The nanobody covers a patch of helices and adjoining loops on Csm2, a CRISPR system Cms protein from a Flavobacteriaceae bacterium. Two stretches of the target, far apart in sequence, meet here and present a mixture of hydrophobic, amide and acidic side chains. All structures and binding outcomes described are computed, and none has been measured.

The target sequence is: MYKERPRQEREGKKDIQKEYFSQTYVHLLNLFADGVPLDKVYDDIAKFIKENHTMITTTQLRNIYSRVVDADSVQEVKMLRPNLVYIAARQGKEVEPIINLFNQLIKEINDEEQLKSFKKVMEAVVAYHKFYTSQTTKK

The starting nanobody is: QVQLQESGGGLVQAGGSLRLSCAASGNTSSIGVMGWYRQAPGKEREFVAAILRSGIADYADSVKGRFTISRDNAKNTVYLQMNSLKPEDTAVYYCASGGKGYWGQGTQVTVSS

Predicted structure:
Amino acid sequence: MYKERPRQEREGKKDIQKEYFSQTYVHLLNLFADGVPLDKVYDDIAKFIKENHTMITTTQLRNIYSRVVDADSVQEVKMLRPNLVYIAARQGKEVEPIINLFNQLIKEINDEEQLKSFKKVMEAVVAYHKFYTSQTTKK
Amino acid sequence: QVQLQESGGGLVQAGGSLRLSCAASGNTSSIGVMGWYRQAPGKEREFVAAILRSGIADYADSVKGRFTISRDNAKNTVYLQMNSLKPEDTAVYYCASGGKGYWGQGTQVTVSS
Repeated sequence: MYKERPRQEREGKKDIQKEYFSQTYVHLLNLFADGVPLDKVYDDIAKFIKENHTMITTTQLRNIYSRVVDADSVQEVKMLRPNLVYIAARQGKEVEPIINLFNQLIKEINDEEQLKSFKKVMEAVVAYHKFYTSQTTKK
Repeated sequence: QVQLQESGGGLVQAGGSLRLSCAASGNTSSIGVMGWYRQAPGKEREFVAAILRSGIADYADSVKGRFTISRDNAKNTVYLQMNSLKPEDTAVYYCASGGKGYWGQGTQVTVSS
């Protein structure tokens, strides 16, 4: 427990929900609902990306985002899950935290509002990824 | 259209328990996320708990460990089991479906010290 606040360092088997989104995971698929604590949701996304952005390139992430945006139905977005696993495997890593989050969230999508929410979340992920990647290269 | 109806609110002594229910009716196919929110007098409505059809749930820190959300997808009903209630849990509790979806009318929970 105490190491989870500074983060459990088992890179391959993170519980992303509990570590990064303990109050906000369901909101990732419900972003347009009234009363959603949007600042908390976006802060949680930002922290997750800040700590994990080096494990996927901006180009890979934009390619995934483009495919998700082009999906017009729940069925179409679920059909992307094998591609996500394939992209992670090509990097020689079985664990890709950002891709793993996408895969988990897609499994939970049951309706169009959840799909719209997921697309909006991915927009934020792409933006924060570009931001934190640019911060890292300034060293 | 979907209608949400909460039940189970009331007056309870601190340390006590209540179980709220929220039944969805109408065109309920594919309701994905269901949740509970609360609003105390003079405060903004705040998130309490939400649950996916799979049963994955999130809780506000202030209720984690004391409240349990659950759902019965066949009945389109979501529940909130509230244990170890405190006076600060006093609020109107609202059931909501996901997105810009539907809200119930709310049920009053009052916890006396």

Residues are numbered sequentially along each chain, not by an antibody scheme. Each candidate is made from the template, meaning the best design so far, and compared with it.

If S30H+V33T goes ahead, the starting template is predicted to be outperformed as a binder. In CDR1, Val33 rests against target Val26, Asn30 and Gln114, whereas Thr33 keeps the Asn30 contact and hydrogen-bonds to Gln114. Binder His30, like the serine before it, only grazes the target. The new hydrogen bond is a plausible cause, but neither replacement is tested alone. Both are carried forward.

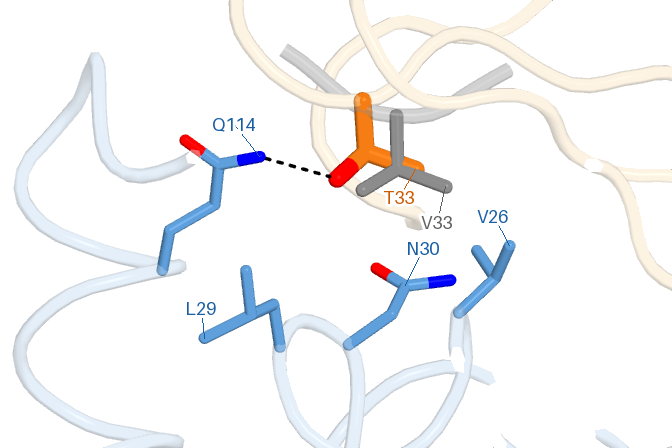
V33T beside target Val26, Asn30 and Gln114, with the old side chain gray, the new one orange and target residues blue. These views use one predicted model apiece and draw its polar contacts as dashes; the discussion ignores those that don't recur across predictions.

The binder with I56S should bind much less avidly than the template. Both side chains at this CDR2 position meet target Tyr25, but small, polar serine presumably covers the aromatic ring less well.

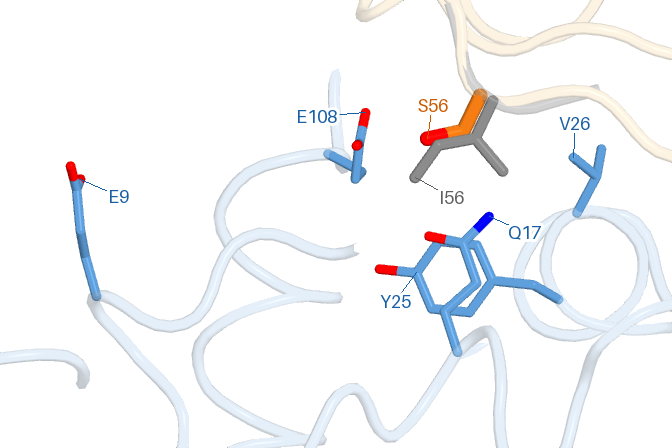
I56S with target Gln17, Tyr25 and Glu108.

Judged against the template, the D58A candidate's predicted hold is far firmer. Asp58 of CDR2 lies against target Gln23, Thr24 and Val26 and hydrogen-bonds to the backbone of Tyr25 and Val26. Alanine gives up those bonds and settles against target Val26 and His27, while binder Lys100 gains a salt bridge to target Asp34. Burying the carboxylate may cost more than its hydrogen bonds repay. D58A joins the template.

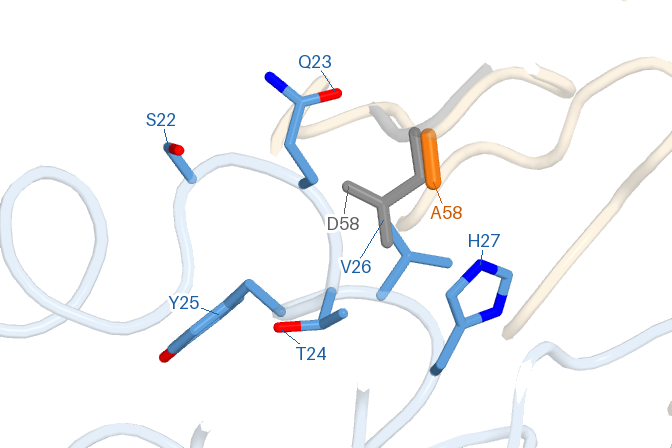
D58A along target residues Ser22 to His27.

With H30N, the modelled complex seems about as tightly bound. Either side chain merely brushes target Asn110 and Asp111, which suggests that this CDR1 position contributes little. The template keeps His30.

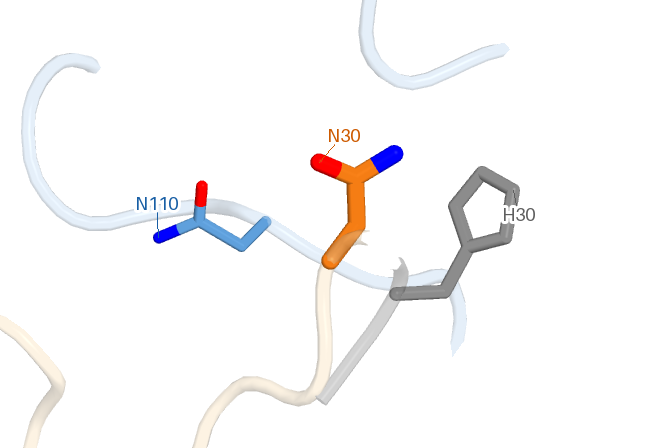
H30N beside target Asn110.

K100R probably makes little difference to predicted binding. In CDR3, arginine trades the lysine's salt bridge with target Asp34 for a glancing contact with target Glu113, so that bridge appears dispensable. Lys100 stays in the template.

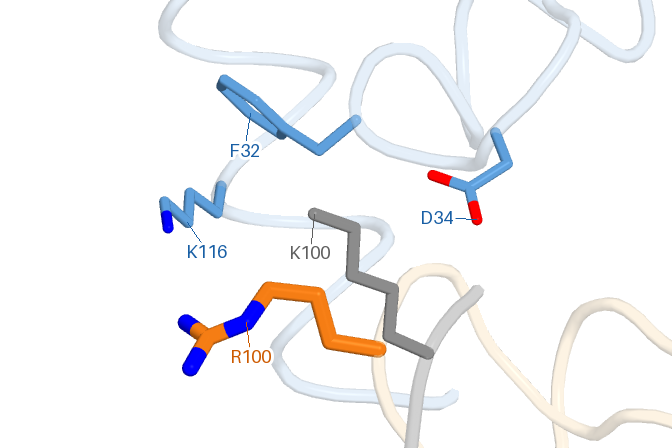
K100R with target Phe32, Asp34 and Lys116.

If G32R is made, the template is expected to remain by far the better binder. Gly32 of CDR1 forms a backbone hydrogen bond to target Asp111, while the arginine candidate cannot be placed reliably on the target. So close a backbone approach may leave no room for a large side chain.

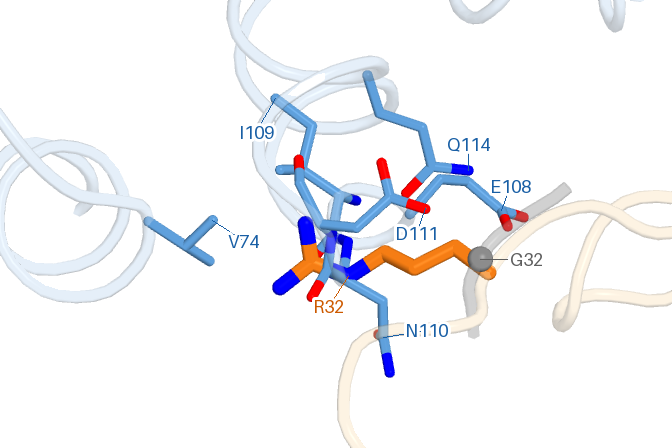
G32R laid onto the earlier design's pose, near target Asn110, Asp111 and Gln114.

The candidate with T33E should bind far less avidly than the template. Glutamate contacts target Val26 and hydrogen-bonds to Asn30, but lacks the threonine's bond to target Gln114. Binder Tyr37 also parts from target Asp34, and binder Ala58 from target His27, suggesting that the longer, charged side chain unsettles the wider interface.

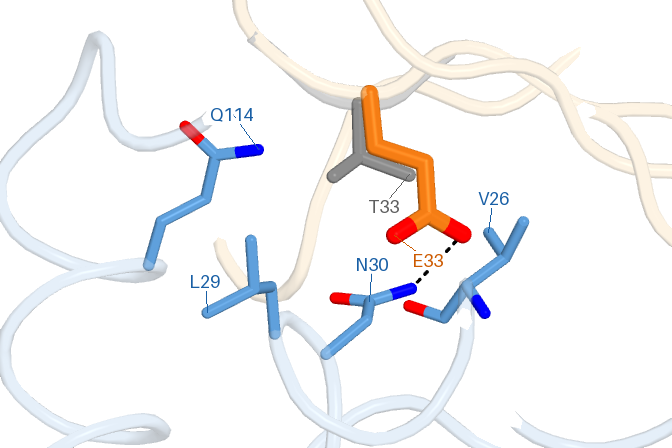
T33E with target Val26, Leu29, Asn30 and Gln114.

Relative to the template, the G32L candidate's computed hold is much looser. As with arginine, no dependable binding arrangement emerges to replace the one in which glycine bonds to target Asp111. Since leucine is neutral, bulk or lost backbone freedom is a likelier shared cause than charge.

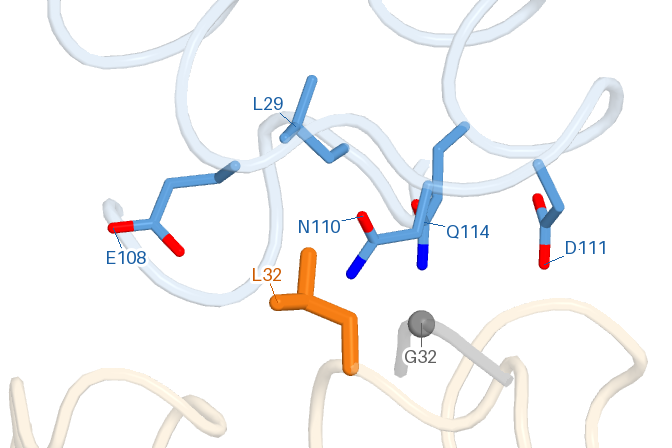
G32L near target Asn110, Asp111 and Gln114.

With A50I, the modelled complex seems far more loosely bound. Ala50 of CDR2 only skims target Val26 and Asn30, and isoleucine presses against both. Yet binder Ile56 exchanges target Gln17 for Val26, and the binder's Lys100 salt bridge disappears. The added bulk may displace neighbouring contacts instead of filling a cavity.

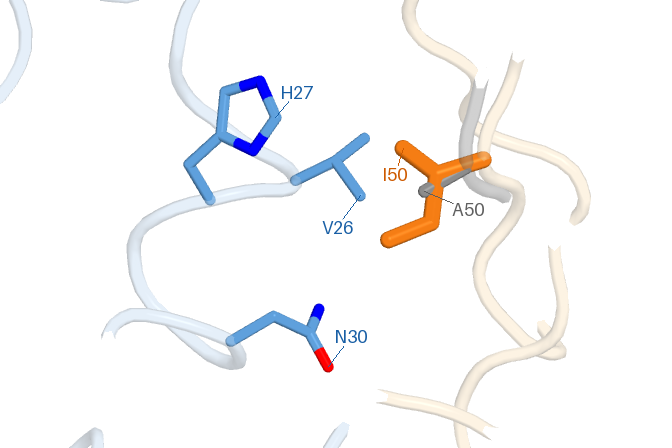
A50I with target Val26, His27 and Asn30.

I56L is predicted to impair binding severely. Leucine meets target Gln17 and Tyr25 just as isoleucine does. Binder Lys100 loses its salt bridge, but K100R tolerates that loss, so the contacts do not explain this outcome. The branching of isoleucine may simply fit better.

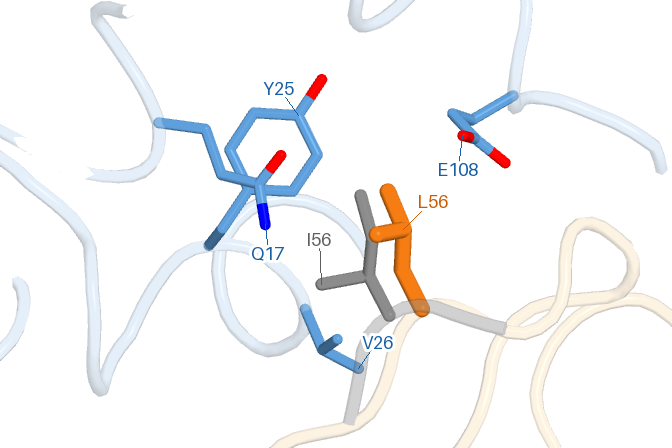
I56L with target Gln17, Tyr25 and Val26.

If T33F goes ahead, the template is predicted to be much the better binder. The ring lies against target Val26 and Asn30 but cannot reproduce the hydrogen bond to Gln114. Although binder Ala58 and Lys100 find new contacts, several others are lost, including the bond from binder Gly32 to target Asp111. Phenylalanine appears too large for this site.

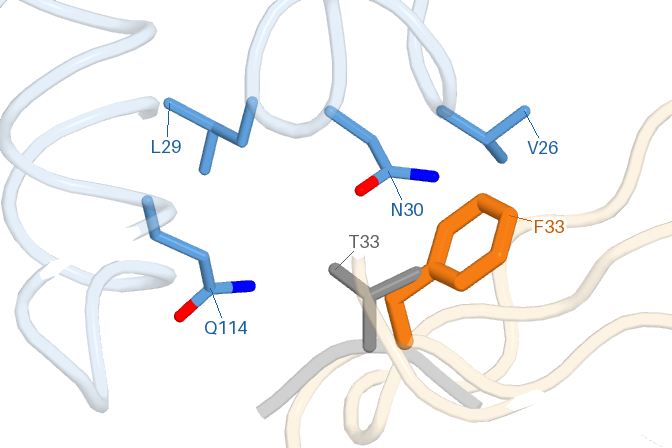
T33F among target Val26, Leu29, Asn30 and Gln114.

The binder with T33P should bind much less avidly than the template. Its placement is too uncertain for contacts to be read. Proline lacks a hydroxyl to offer target Gln114, and its constrained backbone may distort CDR1.

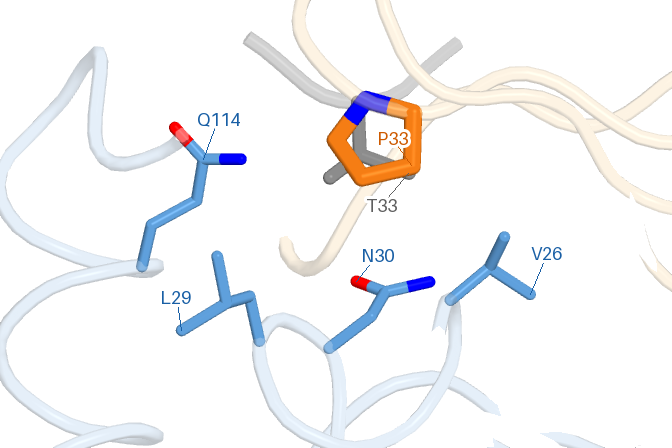
T33P beside target Val26, Asn30 and Gln114.

Judged against the template, the S54K candidate's predicted hold is far looser. Ser54 of CDR2 hydrogen-bonds to target Glu108. Lysine only rests against that glutamate and brings its charge near target Lys107, so a lost bond and repulsion are both plausible causes.

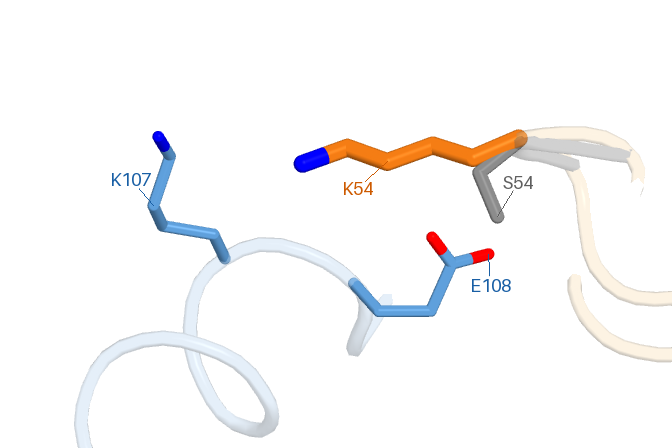
S54K with target Lys107 and Glu108.

With G99L, the modelled complex seems more tightly bound. Gly99 of CDR3 scarcely reaches target Asn30 and Ala33, whereas leucine nestles against both, apparently filling available space. Binder Thr33 also gains a hydrogen bond to target Asn30, and the backbones of binder Arg53 and Ser54 bond to target Glu108. G99L enters the template.

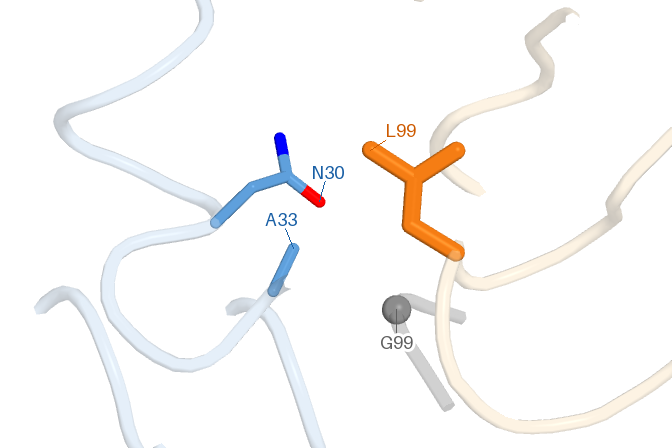
G99L beside target Asn30 and Ala33.

A50L+I56L is expected to impair binding. Binder Leu50 contacts target Asn30 in place of alanine's light touch on Val26, while binder Leu56 keeps target Tyr25 but loses Gln17. The two new backbone bonds to target Glu108 vanish, as does one from binder Ile31 to target Asn110. The loops may be shifted, though the effect cannot be assigned to either replacement, and the template stands.

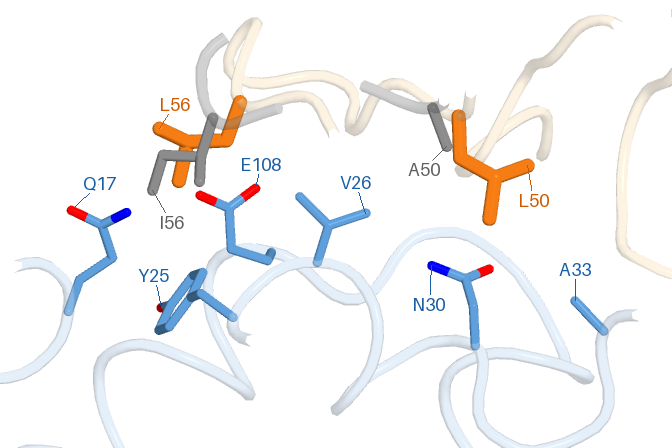
A50L+I56L with target Gln17, Tyr25, Asn30 and Glu108.

The best design overall therefore carries S30H+V33T+D58A+G99L. It is predicted to bind far better than the starting nanobody, with a confidently modelled interface.

Its sequence is: QVQLQESGGGLVQAGGSLRLSCAASGNTSHIGTMGWYRQAPGKEREFVAAILRSGIAAYADSVKGRFTISRDNAKNTVYLQMNSLKPEDTAVYYCASGLKGYWGQGTQVTVSS

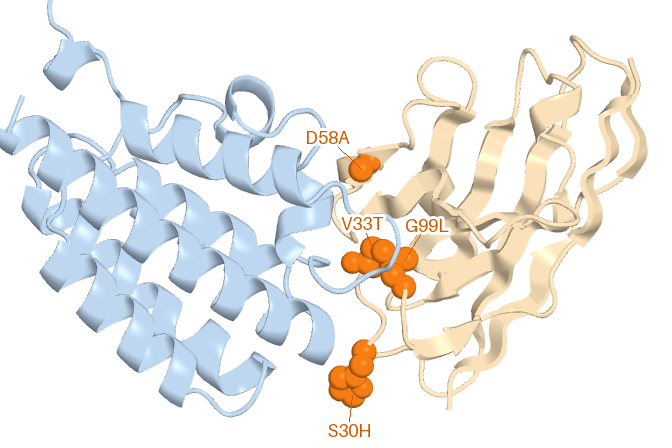
The whole final complex, with the target pale blue, the binder pale orange and side chains that differ from the start as orange spheres.

The predictions favor a binder that brings its backbone close to target Glu108, Asn110 and Asp111. In CDR1, this means glycine at position 32 and a compact hydrogen-bonding threonine at 33, facing target Asn30 and Gln114. In CDR2, they favor alanine at 50 and 58 near target Val26, serine at 54 for target Glu108, and specifically isoleucine at 56 against target Tyr25. Added hydrophobic bulk is rewarded at CDR3 position 99, over target Asn30 and Ala33. Binder Tyr37, Phe47 and Leu52 supply further packing but are untested, while binder positions 30 and 100 tolerate the modest changes tried. The choices to avoid in the binder are large side chains at 32, 33 or 50, proline at 33, lysine at 54 and aspartate at 58.